# Nanobody design against an HD-GYP domain-containing protein

The target is an HD-GYP domain-containing protein from unclassified Nitrospirota.

Target sequence: MDGSIGHGKVVALLSFAVATMLGMSESDKRELLLASFLADIGKQIVPYHLLNRKGRLATGEFETVKKHALESAKILRTMGYDSEALTETVLHSHESYDGSGYPDGLAGEKIPIGARILVVMDAYDALTSWRPYREPWERHAAFDEIRRGAAKGMYDPKVVQALGSLLT

Starting nanobody, numbered sequentially along the chain: QVKLQQSGGGLVQPGGSLRLSCAASESIFRIGAMGWYRQAPGNQRELVATISIRGGTLYADSVKGRFTISRDNAKNTVYLQMNNLEPGDTAVYYCNLKRRLGEIGSFEYWGQGTQVTVSS

Here is the predicted structure of the unmutated complex.
Amino acid sequence: MDGSIGHGKVVALLSFAVATMLGMSESDKRELLLASFLADIGKQIVPYHLLNRKGRLATGEFETVKKHALESAKILRTMGYDSEALTETVLHSHESYDGSGYPDGLAGEKIPIGARILVVMDAYDALTSWRPYREPWERHAAFDEIRRGAAKGMYDPKVVQALGSLLT
Amino acid sequence: QVKLQQSGGGLVQPGGSLRLSCAASESIFRIGAMGWYRQAPGNQRELVATISIRGGTLYADSVKGRFTISRDNAKNTVYLQMNNLEPGDTAVYYCNLKRRLGEIGSFEYWGQGTQVTVSS
């Protein structure tokens, strides 16, 4: 195929395959994909400069950033999406496996499996997508960067292992 | 500027115990995850244990059941209790304070390192 499947479709297919390898039900996989499109709906309430700022945030600024995850989950509920799997995945889609993420600082398997998958796949997508002033990474280079992140505790190693087996 | 001051460490025989401490200079400790990493000569720095701001813990498989991480938010201090030490635990241990905000807006601070040596 010369390019009839766009980059976003490839990432979605890989995400679905990873979810399958980790034993997610068909219903949960569909909710995972929906969550991937809806996870950041609440970002519009966070000032742009806080989302793009490097370095230390004051406590009040950090609480403002955390609000976007909470608002995304609230928006889904008001739209009638009351599935716990979907809303928990969206709420925790910014948690880091080592507990350094937000909003709740969940660590390890306390993070919903869908959120653990989304964190890895968002990283893969970001590395392999075209960006202004940066060429996309090749698949294996992107995966090597993700593997280094897993070694530092950023990602669930089982999710990374599943992705790796699909990219070989 | 956030400073992480480590203490503890030293030489111990196999089967022994050590306790590492890491004190943060500022209350930012309470809005980040704390962790311990180690680096043996010739190796990359690897995760040992982390503890989130809400007390959730994560351990490397090689240390589960032997090491315990804890935090004292009143003292801005994280601890690593290391029991039943093995020669493979010999490394420089680094305290870490970090917070992730997706791909943008994270911070990470490291302590100075503390040598732990396990030898007969």

All structures and effects on binding described here are computed, and none has been measured.

## The CDRs and the target's D98–A107 stretch

The first variant combines I31→T in CDR1 with R100→H in CDR3. Binder I31 rests on target F62, while R100 lies against target S100 and M154 and shares a backbone hydrogen bond with S100. The variant is predicted to keep the affinity of the starting design, which remains the running best. T31 and H100 preserve these contacts, and H100 also reaches target S96. The backbone bond needs no particular side chain, which may explain the tolerance.

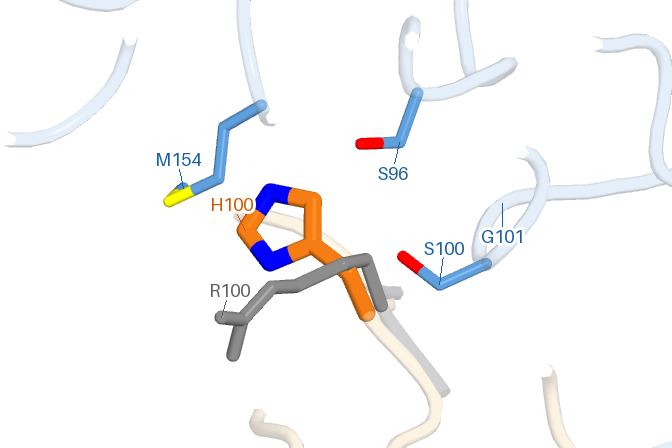
R100→H near target S96, S100 and M154, with the old side chain gray, the new one orange and target residues blue. Throughout, dashed lines are the polar contacts of just the one model drawn; only those that persist from model to model count as bonds in the text.

Next come I31→L, again at target F62, and R54→K in CDR2, where the arginine forms a salt bridge with target D104. In the model, the pair makes the binder bind better, and it becomes the running best. Binder K54 keeps the salt bridge, and L31 touches target T59 as well as F62. Leucine's different branching may fit this surface better, but neither replacement is tested alone.

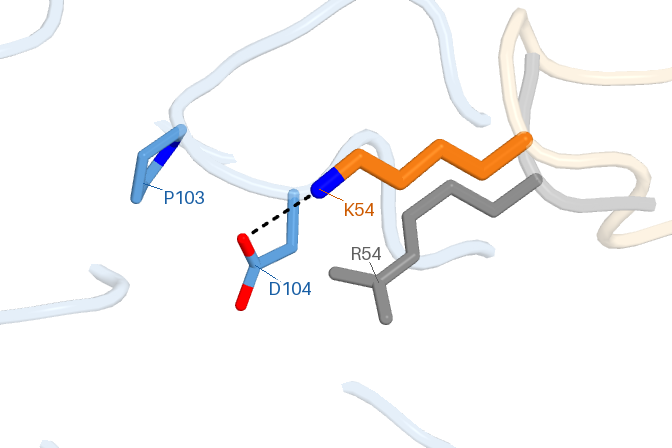
R54→K beside target P103 and D104.

G56→S, K98→R and R100→K follow together. Binder G56 only grazes target A107, and K98 pairs with target D98 and touches S100. Binder R100 now also pairs with D98 and has hydrogen bonds to target S96 and S100. The three replacements likely make a tighter binder and are carried forward. S56 meets target L106 and hydrogen-bonds to the A107 backbone. R98 retains the salt bridge and adds a hydrogen bond to the backbone of target K152, while K100 holds only the backbone bond to S100. The new bonds at 56 and 98 plausibly outweigh the losses at 100, though the contributions cannot be separated.

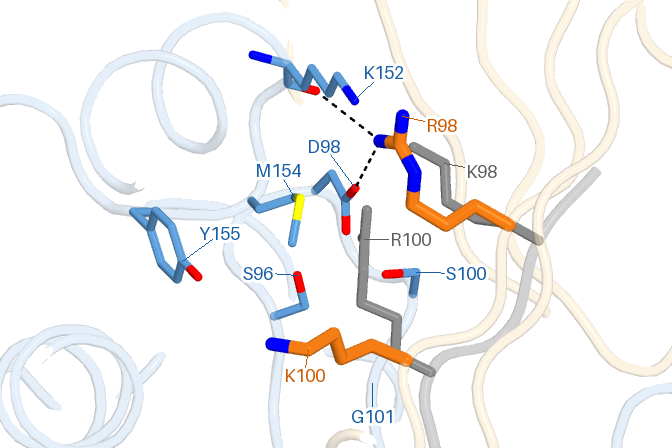
K98→R and R100→K among target S96, D98, S100, K152 and M154.

E103→P replaces a CDR3 glutamate that has no lasting contact with the target. Binding is expected to increase, and this variant becomes the running best. P103 sits against target D122 and A126, and its backbone hydrogen-bonds to target Y155. Elsewhere, binder A33, L58 and R98 gain contact with target G99, D98 and M154 respectively, while L101 leaves target V65 and Y102 and I104 leaves L51. Proline may steady the loop in a useful shape, and it removes a negative charge near the acidic D122.

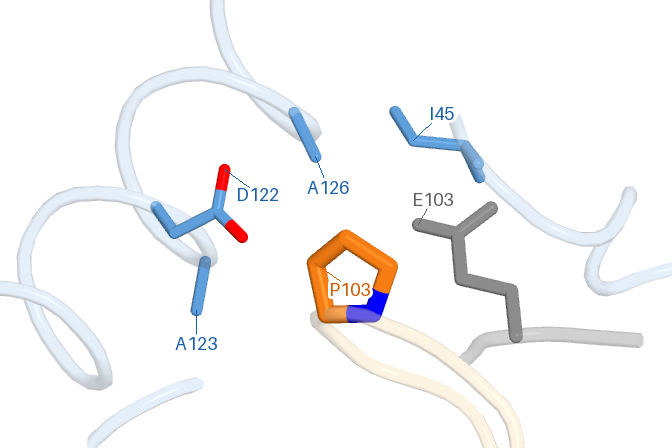
E103→P near target D122, A123 and A126, with the old binder laid onto the new pose.

Another variant carries T50→G, S56→L and R98→Y. Binder T50 hydrogen-bonds to the backbone of target D98, S56 to that of A107, and R98 engages both D98 and K152. In predicted binding, this is a large step backward, and it is dropped. The binder can no longer be placed reliably, so its new contacts are unknown. Losing two hydroxyls and a positive charge at once probably strips away too much polar anchoring.

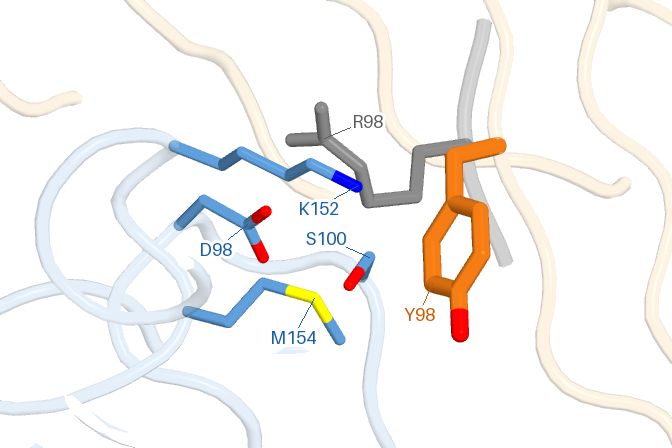
R98→Y near target D98, S100, K152 and M154, with the variant laid onto the earlier design's pose.

## The edge of the interface

F107→L shrinks a CDR3 residue that lies against target K54 and G55. Predicted affinity stands level with that of the running best, which is retained. L107 merely brushes target R56, suggesting that the aromatic ring contributes little here.

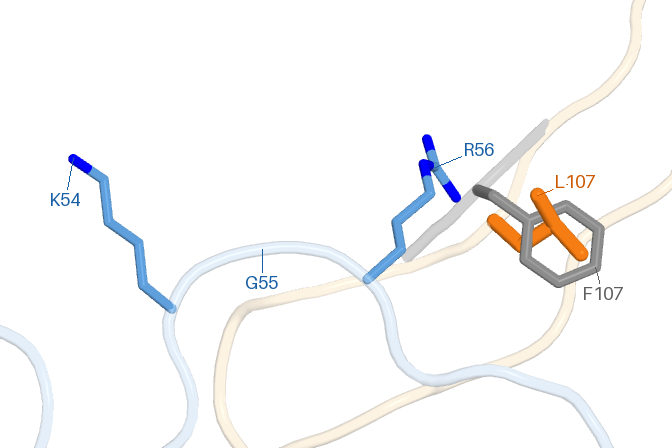
F107→L beside target K54, G55 and R56.

M34→L changes a CDR1 residue with no steady hold on the target. The variant is expected to keep the affinity of the running best and is not adopted. L34 makes no stable contact either, and one hydrophobic side chain presumably stands in for the other within the nanobody's fold.

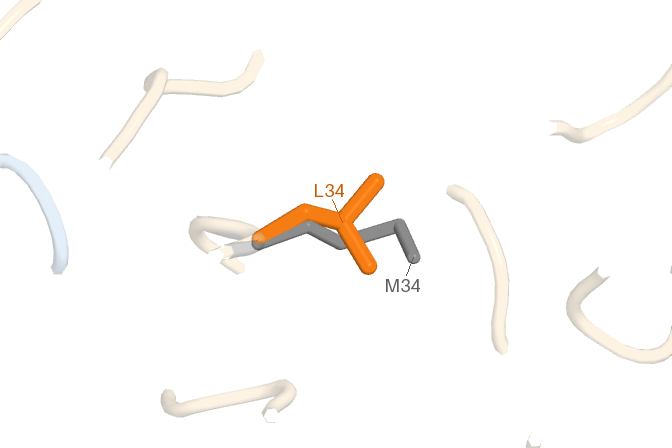
M34→L, with no target residue close enough to draw.

I53→T alters a CDR2 residue that is likewise out of regular contact. As modelled, it makes the binder bind no differently, and I53 stays. Although its neighbors in the chain engage the target, T53 does not, so its hydroxyl seems to find no partner there.

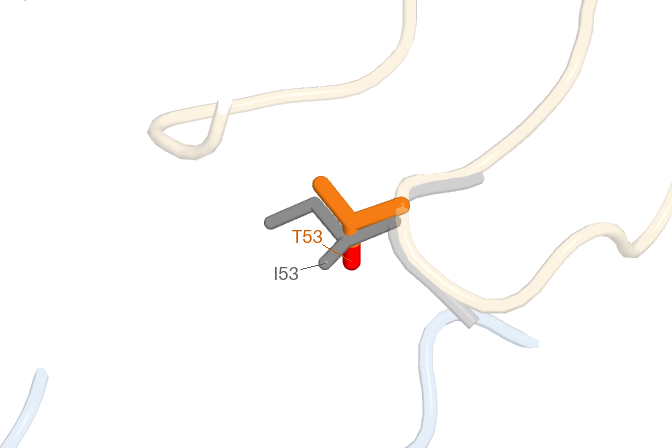
I53→T, with no target residue near enough to show.

R30→N, S106→T and F107→L are tried together. Binder R30 has no consistent contact, S106 grazes target M154, and F107 lies on target K54 and G55. The result is likely neither tighter nor looser, and the running best holds. T106 settles against M154 and makes a backbone hydrogen bond to target R56, which L101 also touches and L107 just reaches. N30 stays clear. The added contacts bring no evident gain.

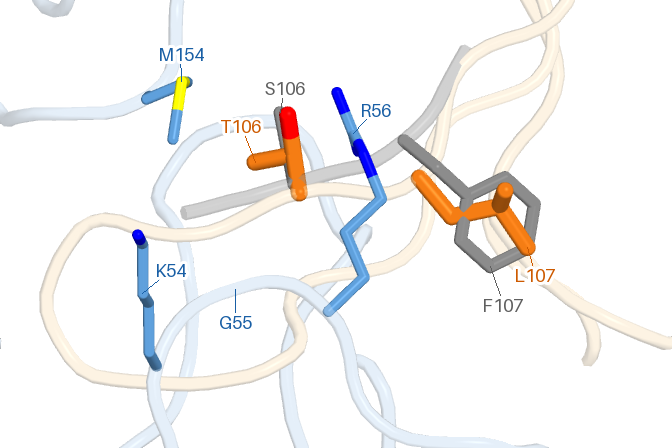
S106→T and F107→L near target K54, G55, R56 and M154.

## CDR3 beside target F62 and M154

R99→V is paired with S106→T. Binder R99 leans on target F62, and S106 is in faint contact with M154. Binding is expected to decrease sharply, and the variant is rejected. The pose shifts, leaving V99 only skimming target F62 and S100, and T106 skimming M154. Binder K100 loses target H94 and G101, and P103 loses D122. Meanwhile, binder E26 forms a salt bridge with target R56, I28 meets F62 and L31 meets T59. Trading CDR3 contacts for CDR1 contacts appears costly, but what triggers the shift is unclear.

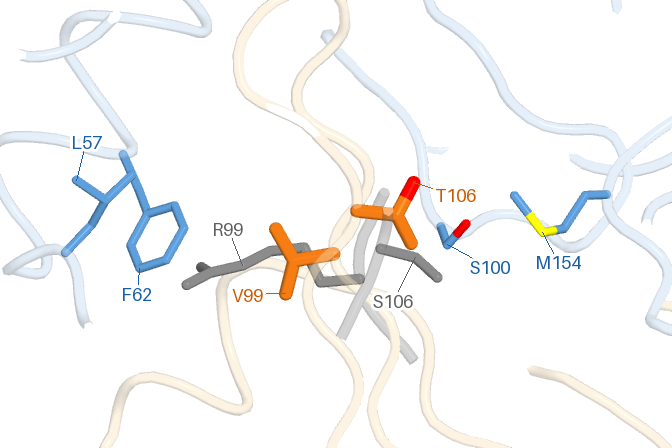
R99→V and S106→T near target L57, F62, S100 and M154.

R99→V appears again, now with R30→N and M34→L. Of the three original residues, only R99 has a steady contact, with target F62. In computed binding, this is neither a gain nor a loss, and nothing is carried forward. V99 lies against target L57 and F62, while N30 and L34 remain out of contact. Valine can evidently serve on this hydrophobic patch, so it does not by itself explain the preceding drop.

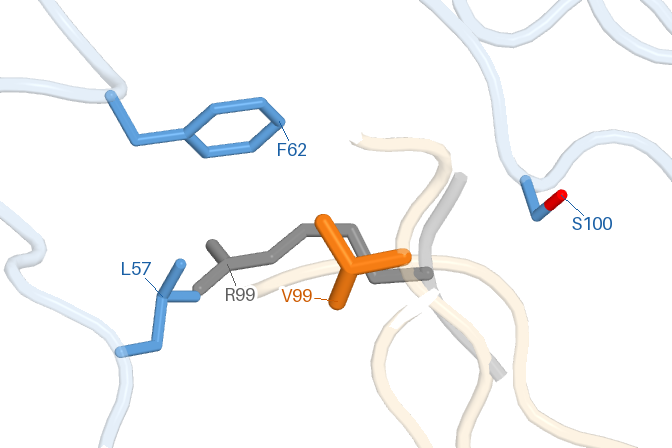
R99→V beside target L57, F62 and S100.

R30→N and F107→L form the next variant, changing one residue away from the target and one against target K54 and G55. Predicted affinity stands level with that of the running best, which stays in place. N30 finds no partner and L107 rests on target R56, apparently an even exchange.

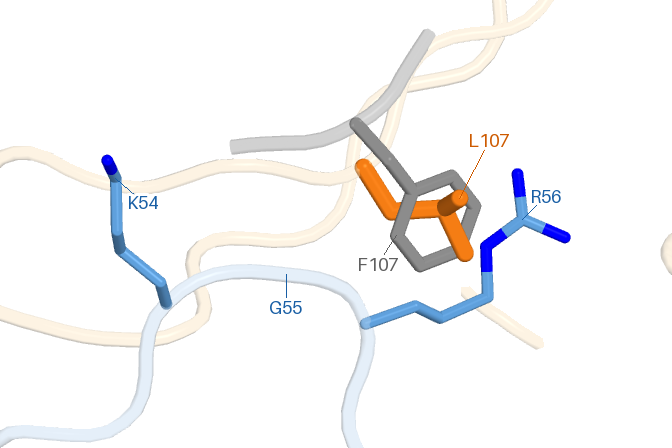
F107→L near target K54, G55 and R56.

S106→T is then made alone, where the binder's serine just reaches target M154. The variant is predicted to match the affinity of the running best and is not kept. T106 makes fuller contact with M154, presumably through its extra methyl group. Since each replacement is tolerated without the other, the drop with R99→V and S106→T may belong to the combination, or reflect uncertainty in the pose.

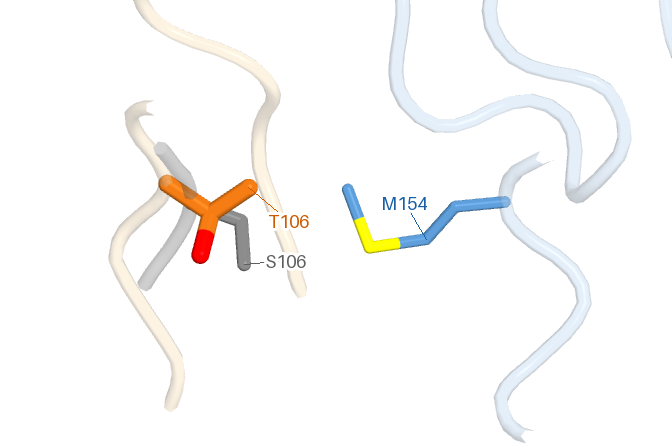
S106→T beside target M154.

R99→V is next combined with F107→L, replacing the residues on target F62 and on target K54 and G55. By prediction, the pair makes the binder bind no differently, so the running best stands. V99 stays on F62, and L107 moves to target L51 and L57. Binder L101 gains F62 and I104 gains A126, but R98 loses its hydrogen bond to target K152. The hydrophobic gains may offset that loss.

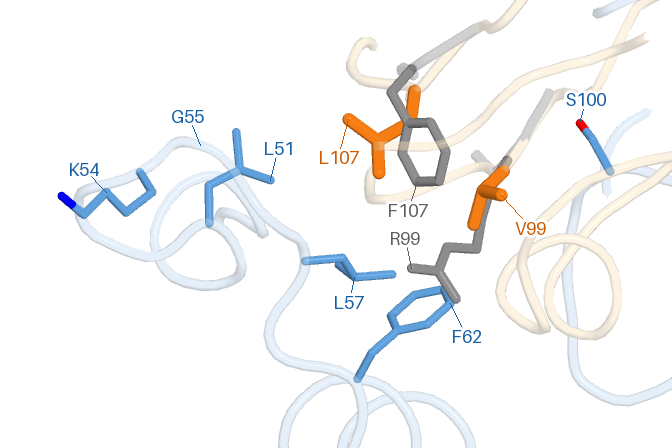
R99→V and F107→L among target L51, K54, G55, L57 and F62.

## CDR2 and the flanks of CDR3

L58→Y, R98→F and G105→Y introduce three aromatic rings. Binder L58 lies on target Y97 and D98, R98 forms the salt bridge with D98, and G105 has no persistent contact. The variant is likely a far looser binder and is discarded. No dependable pose emerges. As with R98→Y, the charge that pairs with D98 is gone, a plausible shared cause, though neither variant isolates it. The tyrosines could also crowd the interface or distort CDR3.

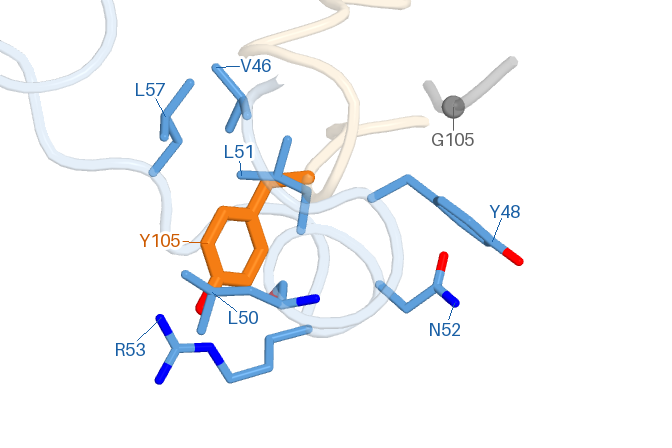
G105→Y near target Y48, L51, N52 and R53, with the variant laid onto the earlier design's pose.

R99→Q removes the charge from the binder residue on target F62. Binding is expected to stay level, and R99 is retained. Q99 still lies on F62, which suggests that this contact needs no positive charge. Binder R98 loses its hydrogen bond to target K152 at no apparent cost.

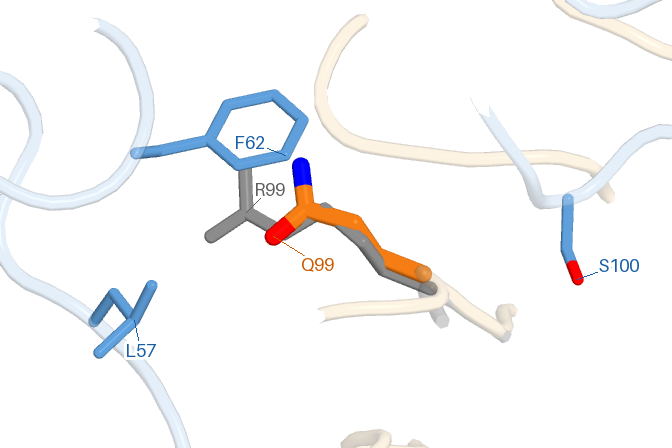
R99→Q near target L57, F62 and S100.

T50→N comes with R99→L. Binder T50 touches target D98 and hydrogen-bonds to its backbone, while R99 rests on F62. In predicted binding, the pair is a step backward and is set aside. N50 keeps both interactions, L99 contacts target L57 and F62, and binder L31 picks up target T59. R98 loses its bond to K152, but that also happens in neutral variants, so the contacts do not explain the decline. The tolerance of position 99 casts some suspicion on N50, which is not tested alone.

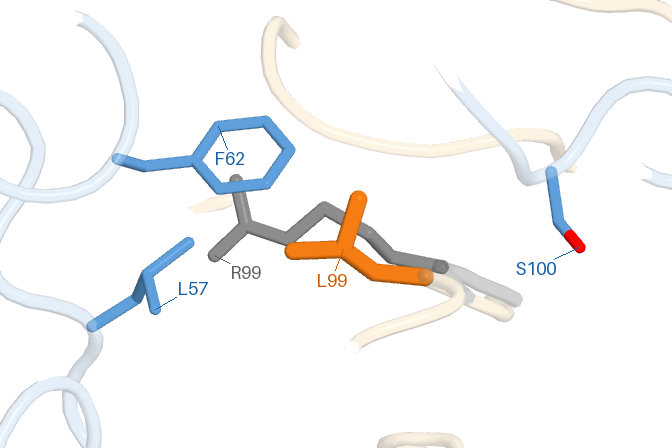
R99→L beside target L57, F62 and S100.

F107→E puts an acid in place of the ring against target K54 and G55. Predicted affinity stands level with that of the running best, which is unchanged. E107 touches target G55 and R56 but forms no salt bridge, perhaps because water competes well at this edge.

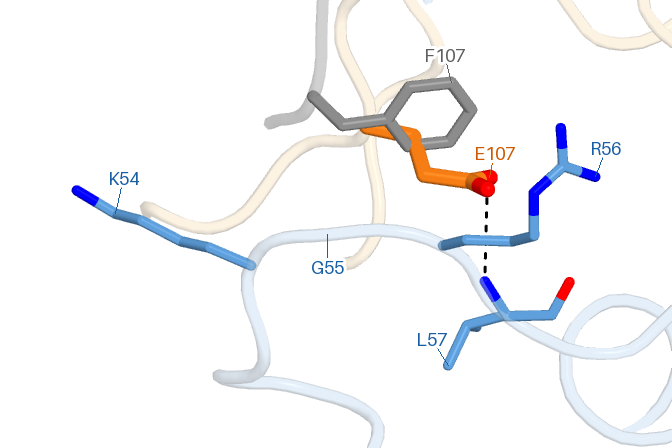
F107→E near target K54, G55, R56 and L57.

## What the target wants from a binder

The best design overall carries I31→L, R54→K, G56→S, K98→R, R100→K and E103→P. It is predicted to bind far better than the start, with a confidently modelled interface.

Final sequence: QVKLQQSGGGLVQPGGSLRLSCAASESIFRLGAMGWYRQAPGNQRELVATISIKGSTLYADSVKGRFTISRDNAKNTVYLQMNNLEPGDTAVYYCNLRRKLGPIGSFEYWGQGTQVTVSS

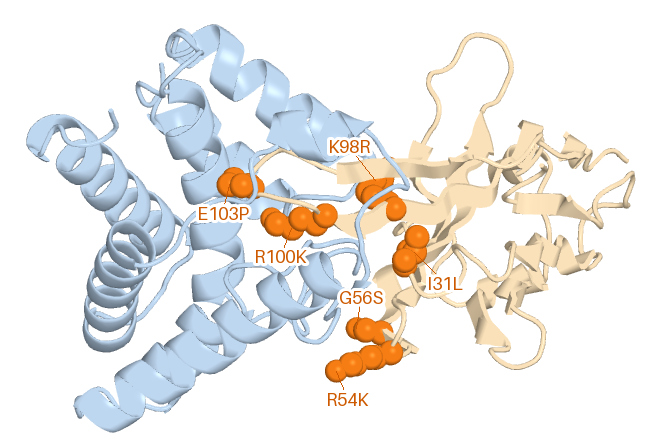
The final complex, with the target pale blue, the binder pale orange and side chains that differ from the start as orange spheres.

The predictions favor a binder that follows the target's loop from Y97 to A107 with well-placed polar groups. Positive side chains at binder 98 and 54 pair with target D98 and D104. Small hydroxyl-bearing residues at 50, 52 and 56 hydrogen-bond to the backbone of target D98, G105 and A107, while L58 covers Y97. Binder 100 bonds to target S100 through its backbone, and framework Y37, never varied, holds target K152.

Proline at 103 is the one improvement traced to a single replacement. With I104, it presents a nonpolar surface to the target helix spanning D122 to L127. Leucine at 31 arrives in an improved variant but has no steady contact in the final model.

Binder positions 30, 34, 53, 106 and 107 tolerate the replacements tried in most or all settings, without predicted gain, and 99 can meet target F62 with arginine, glutamine or valine. The predictions argue against combinations that put an aromatic at 98, give up T50, or pair V99 with T106.